Minibinder variants against a TfoX N-terminal domain-containing protein

Target, a TfoX N-terminal domain-containing protein from Actinomycetes: MTAEHDLLVERVRAALAGRDVREVRMFGGLAFMVGGALAVSVGGDGGLLVRIDPARRDELLARPGARPAAMKYGRLMGEGWVQVGPEGLATDADLRSWLDVGESARPA

Starting binder, 89 residues: SPEEILERAKRRDAIKGLKKALKAAKKEGDKEQARILRRAIRKLKAGEDLKEVVKEVVRNKKKLFRDRGIYIPDDQIRDLLLRLIDIYP

The site spanned several target strands and their neighbouring loops. In the starting design, the target's loop residue Phe27 lay among side chains from binder helices 1, 3 and 4. The end of helix 3 and the following loop covered target Arg22, Val24, Met26 and Met33, while helix 4 ran past target Met77, Trp81 and Gln83. Helix 1 and the binder's tail met the stretch from target Met71 to Tyr73.

All structures were predicted, and every outcome was computed from them rather than measured. Each variant was made by mutating the running best binder, initially the starting design.

Variant 1. After mutation of aspartate 79 to tryptophan and aspartate 86 to isoleucine, the predicted affinity was about the same. On helix 4, Trp79 lost the aspartate's hydrogen bond to target Trp81 but kept its packing and also reached target Met71 and Gly78. In the tail, Ile86 gave up a hydrogen bond to the backbone of target Lys72 and lay against Lys72 and Tyr73. Added nonpolar contact may have offset the lost bonds. Neither mutation was kept.

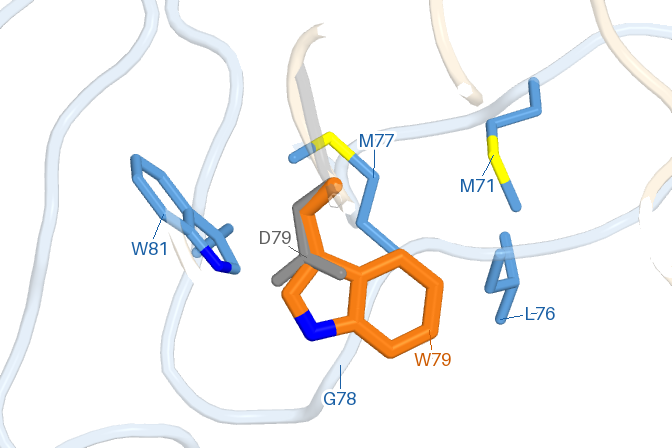
Aspartate 79 (gray) to tryptophan (orange), with target Met71, Met77, Gly78 and Trp81 in blue. In every panel, a dashed line is a polar contact in that particular model; the text goes by what most predictions agree on, which may be fewer bonds.

Variant 2. With aspartate 13 changed to glutamate, the binder was predicted to bind more tightly. This helix 1 position kept its salt bridge to target Lys72 and hydrogen bond to target Tyr73, while its packing shifted from the lysine to the tyrosine. The extra methylene probably helped it reach the ring. Elsewhere, binder Arg83 gained a backbone hydrogen bond with target Lys72, and binder Asp86 a salt bridge with target Arg75. This became the running best.

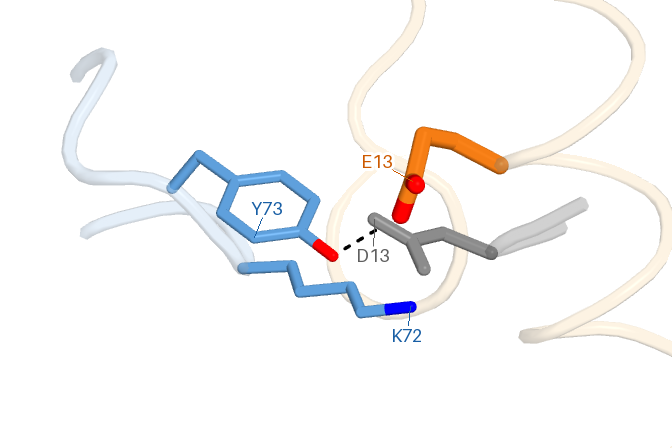
Aspartate 13 to glutamate, beside target Lys72 and Tyr73.

Variant 3. In the calculation, arginine 83 to glutamate appeared to compromise binding. From helix 4, Arg83 had rested against target Leu49 and Met77 and hydrogen-bonded to target Gln83 and the backbones of Ala70 and Lys72. Glu83 retained only the Met77 contact. Being shorter and unable to donate side-chain hydrogen bonds when charged, glutamate presumably could not sustain that network. Arg83 stayed.

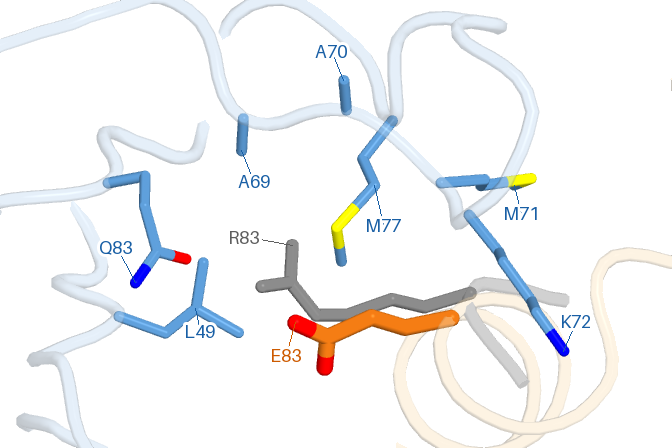
Arginine 83 to glutamate, with target Leu49, Ala70, Lys72, Met77 and Gln83.

Variant 4. After mutation of glutamate 13 to phenylalanine, the computed affinity was essentially unchanged. Phe13 still lay against target Tyr73, but the hydrogen bond to it and the salt bridge to target Lys72 disappeared. Contact between the aromatic rings may have compensated for the polar interactions. The running best kept Glu13.

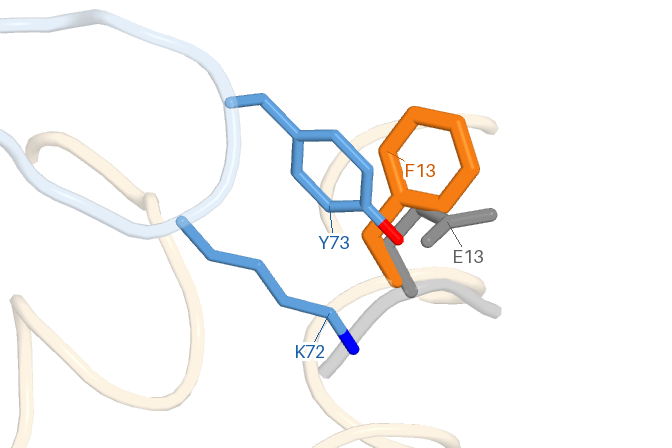
Glutamate 13 to phenylalanine, next to target Lys72 and Tyr73.

Variant 5. With isoleucine 72 changed to alanine, the binder was expected to bind far less tightly. Ile72, in the loop between helices 3 and 4, had leaned on target Met33. The variant could not be placed reliably on the target, so its contacts were unknown. A methyl group was plausibly too small to cover this hydrophobic strand surface, and the mutation was dropped.

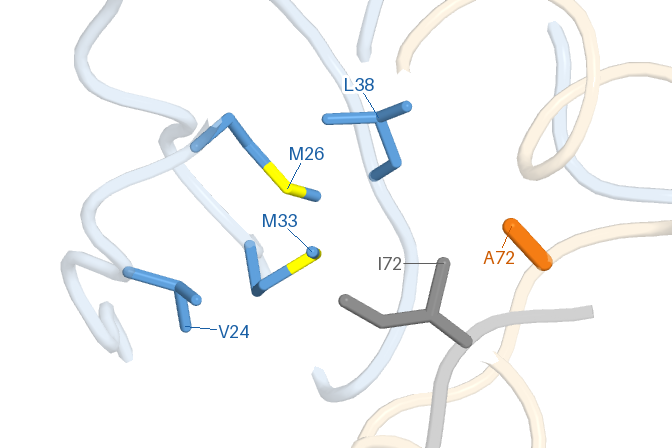
Isoleucine 72 to alanine, with target Val24, Met26, Met33 and Leu38.

Variant 6. In the prediction, lysine 62 to alanine appeared to boost binding. Neither residue at this helix 3 position touched the target consistently, so the contacts did not explain the gain. An indirect effect of alanine's preference for helices, or of removing a positive charge, was possible. Ala62 joined Glu13 in the running best.

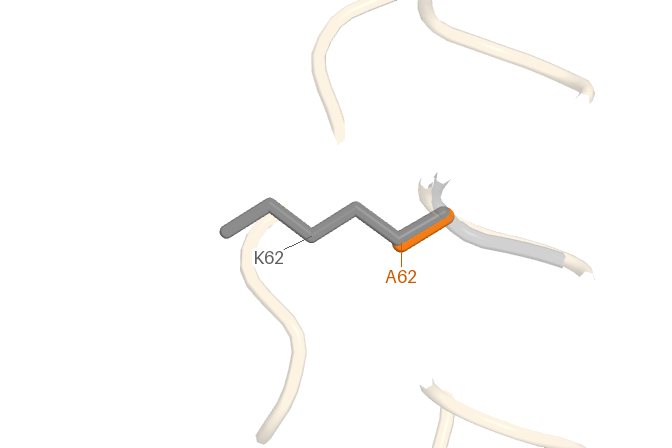
Lysine 62 to alanine, with no target residue near enough to draw.

Variant 7. After mutation of alanine 21 to leucine and isoleucine 87 to alanine, the predicted affinity was much lower. Leu21 on helix 1 touched target Phe27 as alanine had, whereas Ala87 in the tail lost the isoleucine's contact with target Tyr73. Binder Val57 also left Phe27, and binder Gln33 lost its hydrogen bond to the backbone of target Arg25. Crowding around Phe27, uncovering Tyr73, or both could have been responsible. Both mutations were discarded.

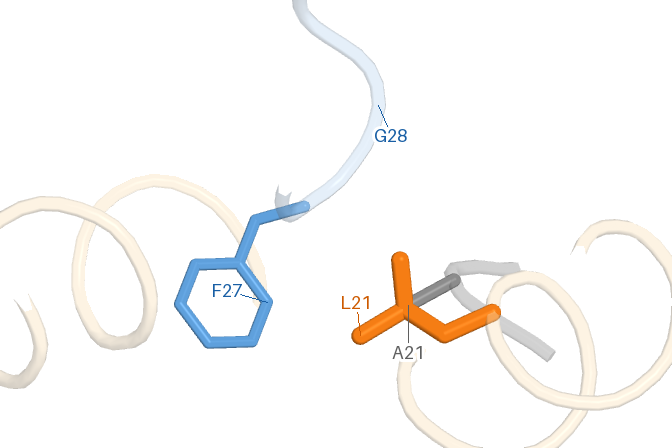
Alanine 21 to leucine, near target Phe27 and Gly28.

Variant 8. With arginine 68 changed to tyrosine and aspartate 79 to isoleucine, the binder was predicted to bind much more weakly. At the end of helix 3, Arg68 had hydrogen-bonded through its backbone to target Arg22, while Asp79 had bonded to and packed against target Trp81. Isoleucine offered no equivalent hydrogen-bond acceptor, but no dependable model of the complex emerged, and the loss could not be assigned to either mutation. The running best stood.

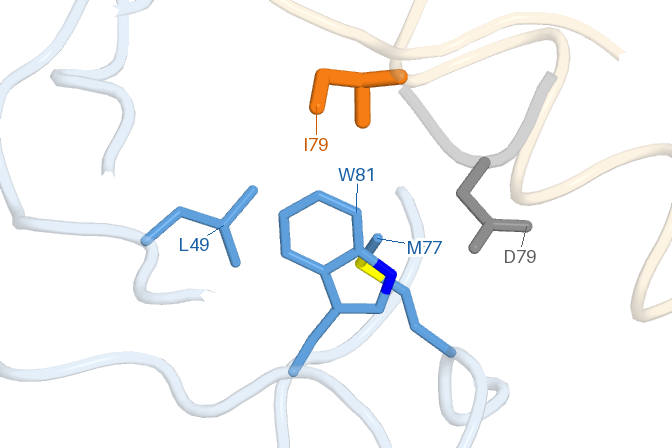
Aspartate 79 to isoleucine, laid onto the earlier design's pose, with target Leu49, Met77 and Trp81.

Variant 9. As modelled, glutamate 13 to aspartate together with leucine 84 to alanine appeared to strengthen binding. Asp13 kept the polar bonds to target Lys72 and Tyr73 but stopped packing against the tyrosine, which binder Leu6 and Lys10 now touched. On helix 4, Ala84 still met target Phe27, although binder Leu80 no longer did. Since aspartate had trailed glutamate in variant 2, extra room around Phe27 was a plausible explanation, but Ala84 was never tested alone. Both mutations were carried forward.

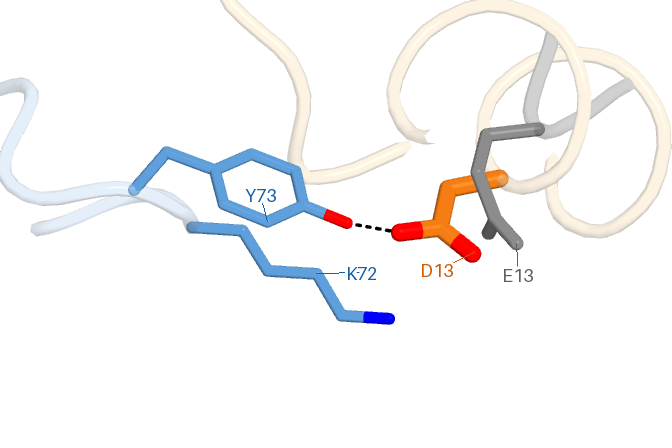
Glutamate 13 to aspartate, beside target Lys72 and Tyr73.

Variant 10. After mutation of aspartate 86 to asparagine, the expected affinity was about the same. Asn86 reproduced the packing against target Met71 and Lys72 and the hydrogen bonds to the Lys72 backbone. This suggested that the tail did not need a negative charge here, since a neutral amide of similar shape served equally well. Asp86 was retained.

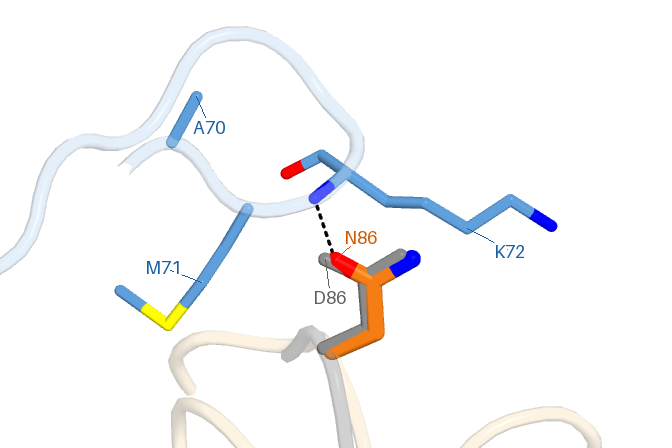
Aspartate 86 to asparagine, with target Ala70, Met71 and Lys72.

Variant 11. With aspartate 79 changed to glutamine, the modelled binder appeared to bind about as tightly. Gln79 preserved the contacts with target Met77 and Trp81, including the hydrogen bond to the tryptophan. Both side chains offered an oxygen that could accept a bond from the indole NH, which probably made them interchangeable. The mutation was not adopted.

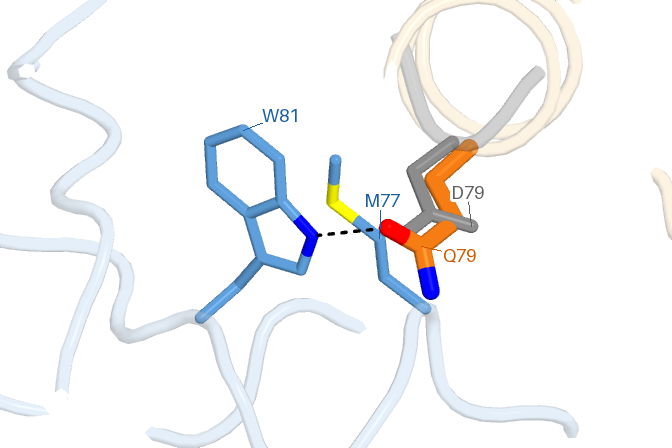
Aspartate 79 to glutamine, near target Met77 and Trp81.

Variant 12. In the calculation, phenylalanine 65 to leucine appeared to improve binding. On helix 3, Phe65 had covered target Val24 and Met26, whereas Leu65 touched only Val24. Binder Ile77 picked up Met26, and binder Lys61 replaced Gln33 in bonding to the backbone of target Arg25. The smaller hydrophobic side chain may have let its neighbours settle better against this strand. This became the running best.

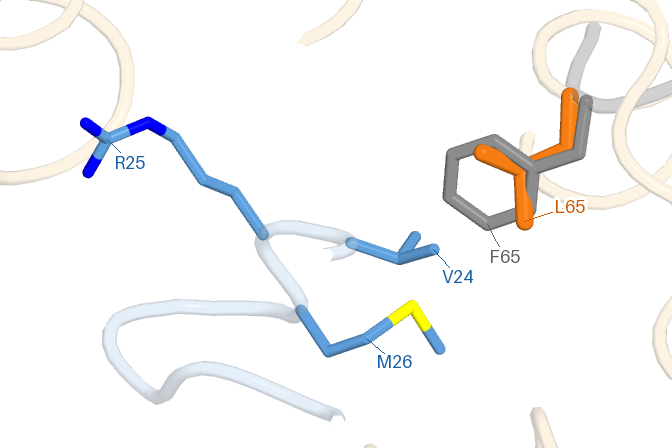
Phenylalanine 65 to leucine, with target Val24, Arg25 and Met26.

Variant 13. After mutation of leucine 81 to lysine, the computed affinity was far lower. Lys81 on helix 4 still reached target Phe27, but binder Ile77 lost contact with that ring, and binder Asp86 lost a hydrogen bond to the backbone of target Lys72. The likely cost was placing a charged amine in the hydrophobic surroundings of Phe27. Leu81 stayed.

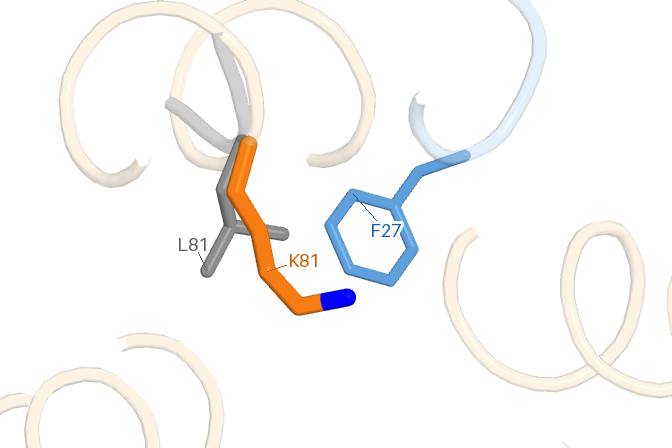
Leucine 81 to lysine, beside target Phe27.

Variant 14. With leucine 81 changed to phenylalanine and leucine 82 to isoleucine, the binder was predicted to bind about as well as the running best. Phe81 maintained the contact with target Phe27, and its helix 4 neighbour Ile82 sat against target Met71, which Leu82 had only grazed. Both positions remained hydrophobic, which may explain why the pair was tolerated. Neither mutation was carried forward.

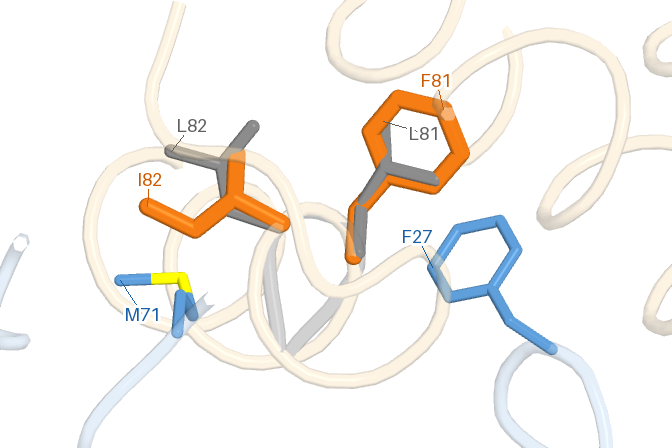
Leucine 81 to phenylalanine and leucine 82 to isoleucine, with target Phe27 and Met71.

Variant 15. In the prediction, isoleucine 87 to valine appeared to be neutral. Ile87 had lain against target Lys72 and Tyr73, while Val87 merely brushed target Met71. That packing was apparently dispensable in this design, perhaps because helix 1 also covered Tyr73. The running best kept Ile87.

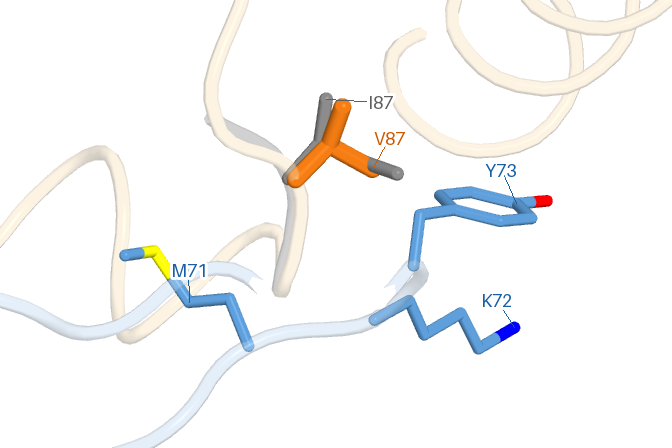
Isoleucine 87 to valine, near target Met71, Lys72 and Tyr73.

Variant 16. After mutation of leucine 81 to phenylalanine and aspartate 86 to threonine, the predicted affinity was lower. Phe81 again met target Phe27, but Thr86 lost the hydrogen bonds to target Lys72 and hardly reached it. Binder Ile87 also came away from that lysine. Because Phe81 had been tolerated in variant 14, a loosened tail seemed the likelier cause. However, neither mutation was isolated, and variant 1 had accommodated isoleucine at position 86 in another background. Both mutations were dropped.

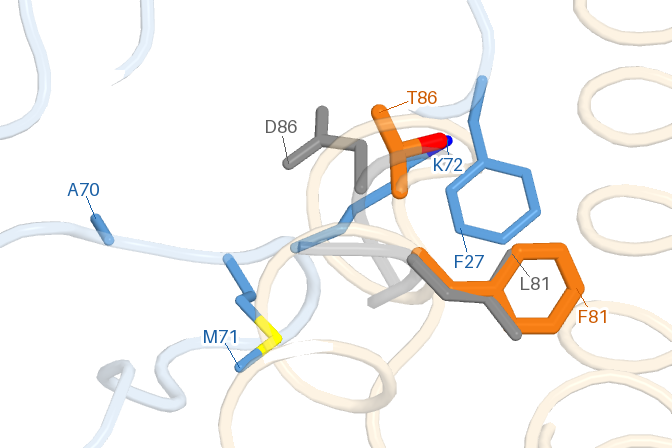
Aspartate 86 to threonine and leucine 81 to phenylalanine, with target Phe27, Ala70, Met71 and Lys72.

Variant 17. With isoleucine 72 changed to proline, the binder was expected to bind about as tightly. Pro72 held on to target Met33 but not Val24, and binder Gly69 lost its backbone hydrogen bond to target Arg22. Binder Leu65 took over from Ile77 against target Met26. The proline ring may have supplied enough nonpolar surface and loop rigidity to balance the losses. Ile72 remained.

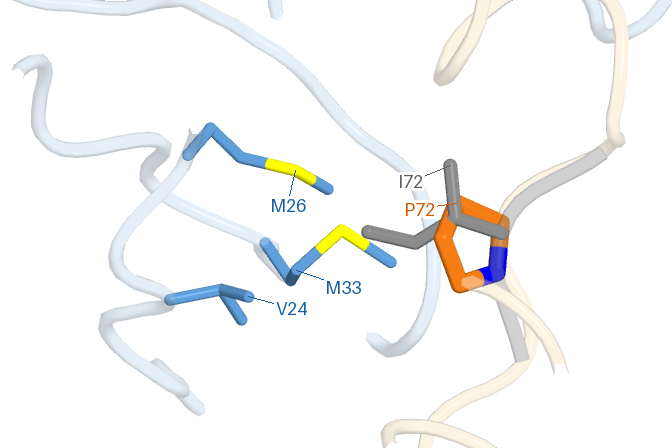
Isoleucine 72 to proline, with target Val24, Met26 and Met33.

Variant 18. As modelled, isoleucine 72 to leucine appeared to leave binding much the same. Leu72 kept the contact with target Met33 and exchanged target Val24 for Met26. Taken with the alanine and proline variants, this suggested that sufficient hydrophobic bulk mattered more here than exact shape. The running best was unchanged.

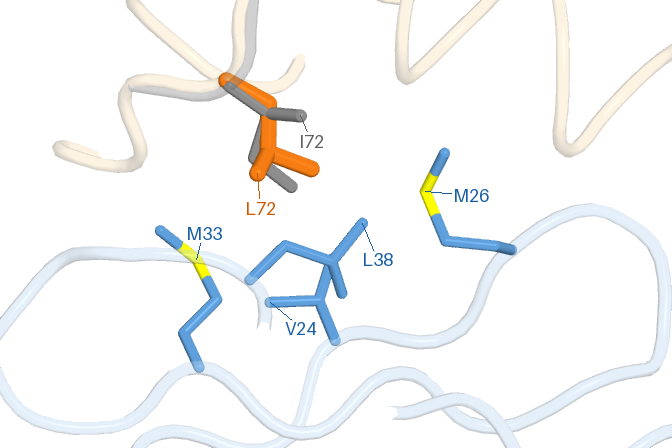
Isoleucine 72 to leucine, with target Val24, Met26, Met33 and Leu38.

The best design overall was variant 12, which ranked far above the start and had a confidently predicted interface. It carried lysine 62 to alanine, phenylalanine 65 to leucine and leucine 84 to alanine, with position 13 back at its original aspartate.

Final binder: SPEEILERAKRRDAIKGLKKALKAAKKEGDKEQARILRRAIRKLKAGEDLKEVVKEVVRNKAKLLRDRGIYIPDDQIRDLLLRAIDIYP

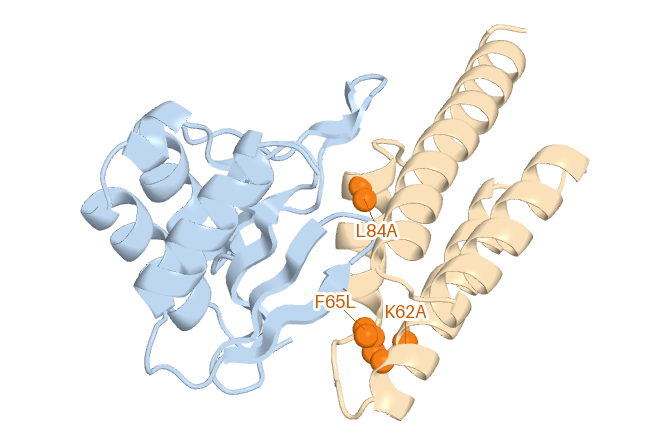
The final complex, with the target in pale blue, the binder in pale orange and side chains that differ from the start as orange spheres.

The predictions favored a hydrophobic pocket for target Phe27, lined by binder Ala21, Val57, Ile77, Leu81 and Ala84, with Lys61 alongside. Position 81 accepted leucine or, in one pairing, phenylalanine, and the best design had small residues at 21 and 84. Over target Val24, Met26 and Met33, leucine was preferred to phenylalanine at binder position 65, while isoleucine, leucine and proline all served at 72. Away from direct contact, alanine was preferred to lysine at 62.

Among the binder's polar contacts, the predictions favored Arg83 reaching target Gln83 and the Ala70 backbone. Aspartate or asparagine at 86 suited the backbone of target Lys72, and aspartate or glutamine at 79 suited target Trp81. At 13, beside target Tyr73, glutamate outranked aspartate in a direct comparison and phenylalanine matched glutamate, although aspartate sufficed in the best design.

The predictions argued against lysine at 81, alanine at 72 and glutamate at 83. They also disfavored Leu21 with Ala87, Tyr68 with Ile79, and Phe81 with Thr86, each judged only as a pair.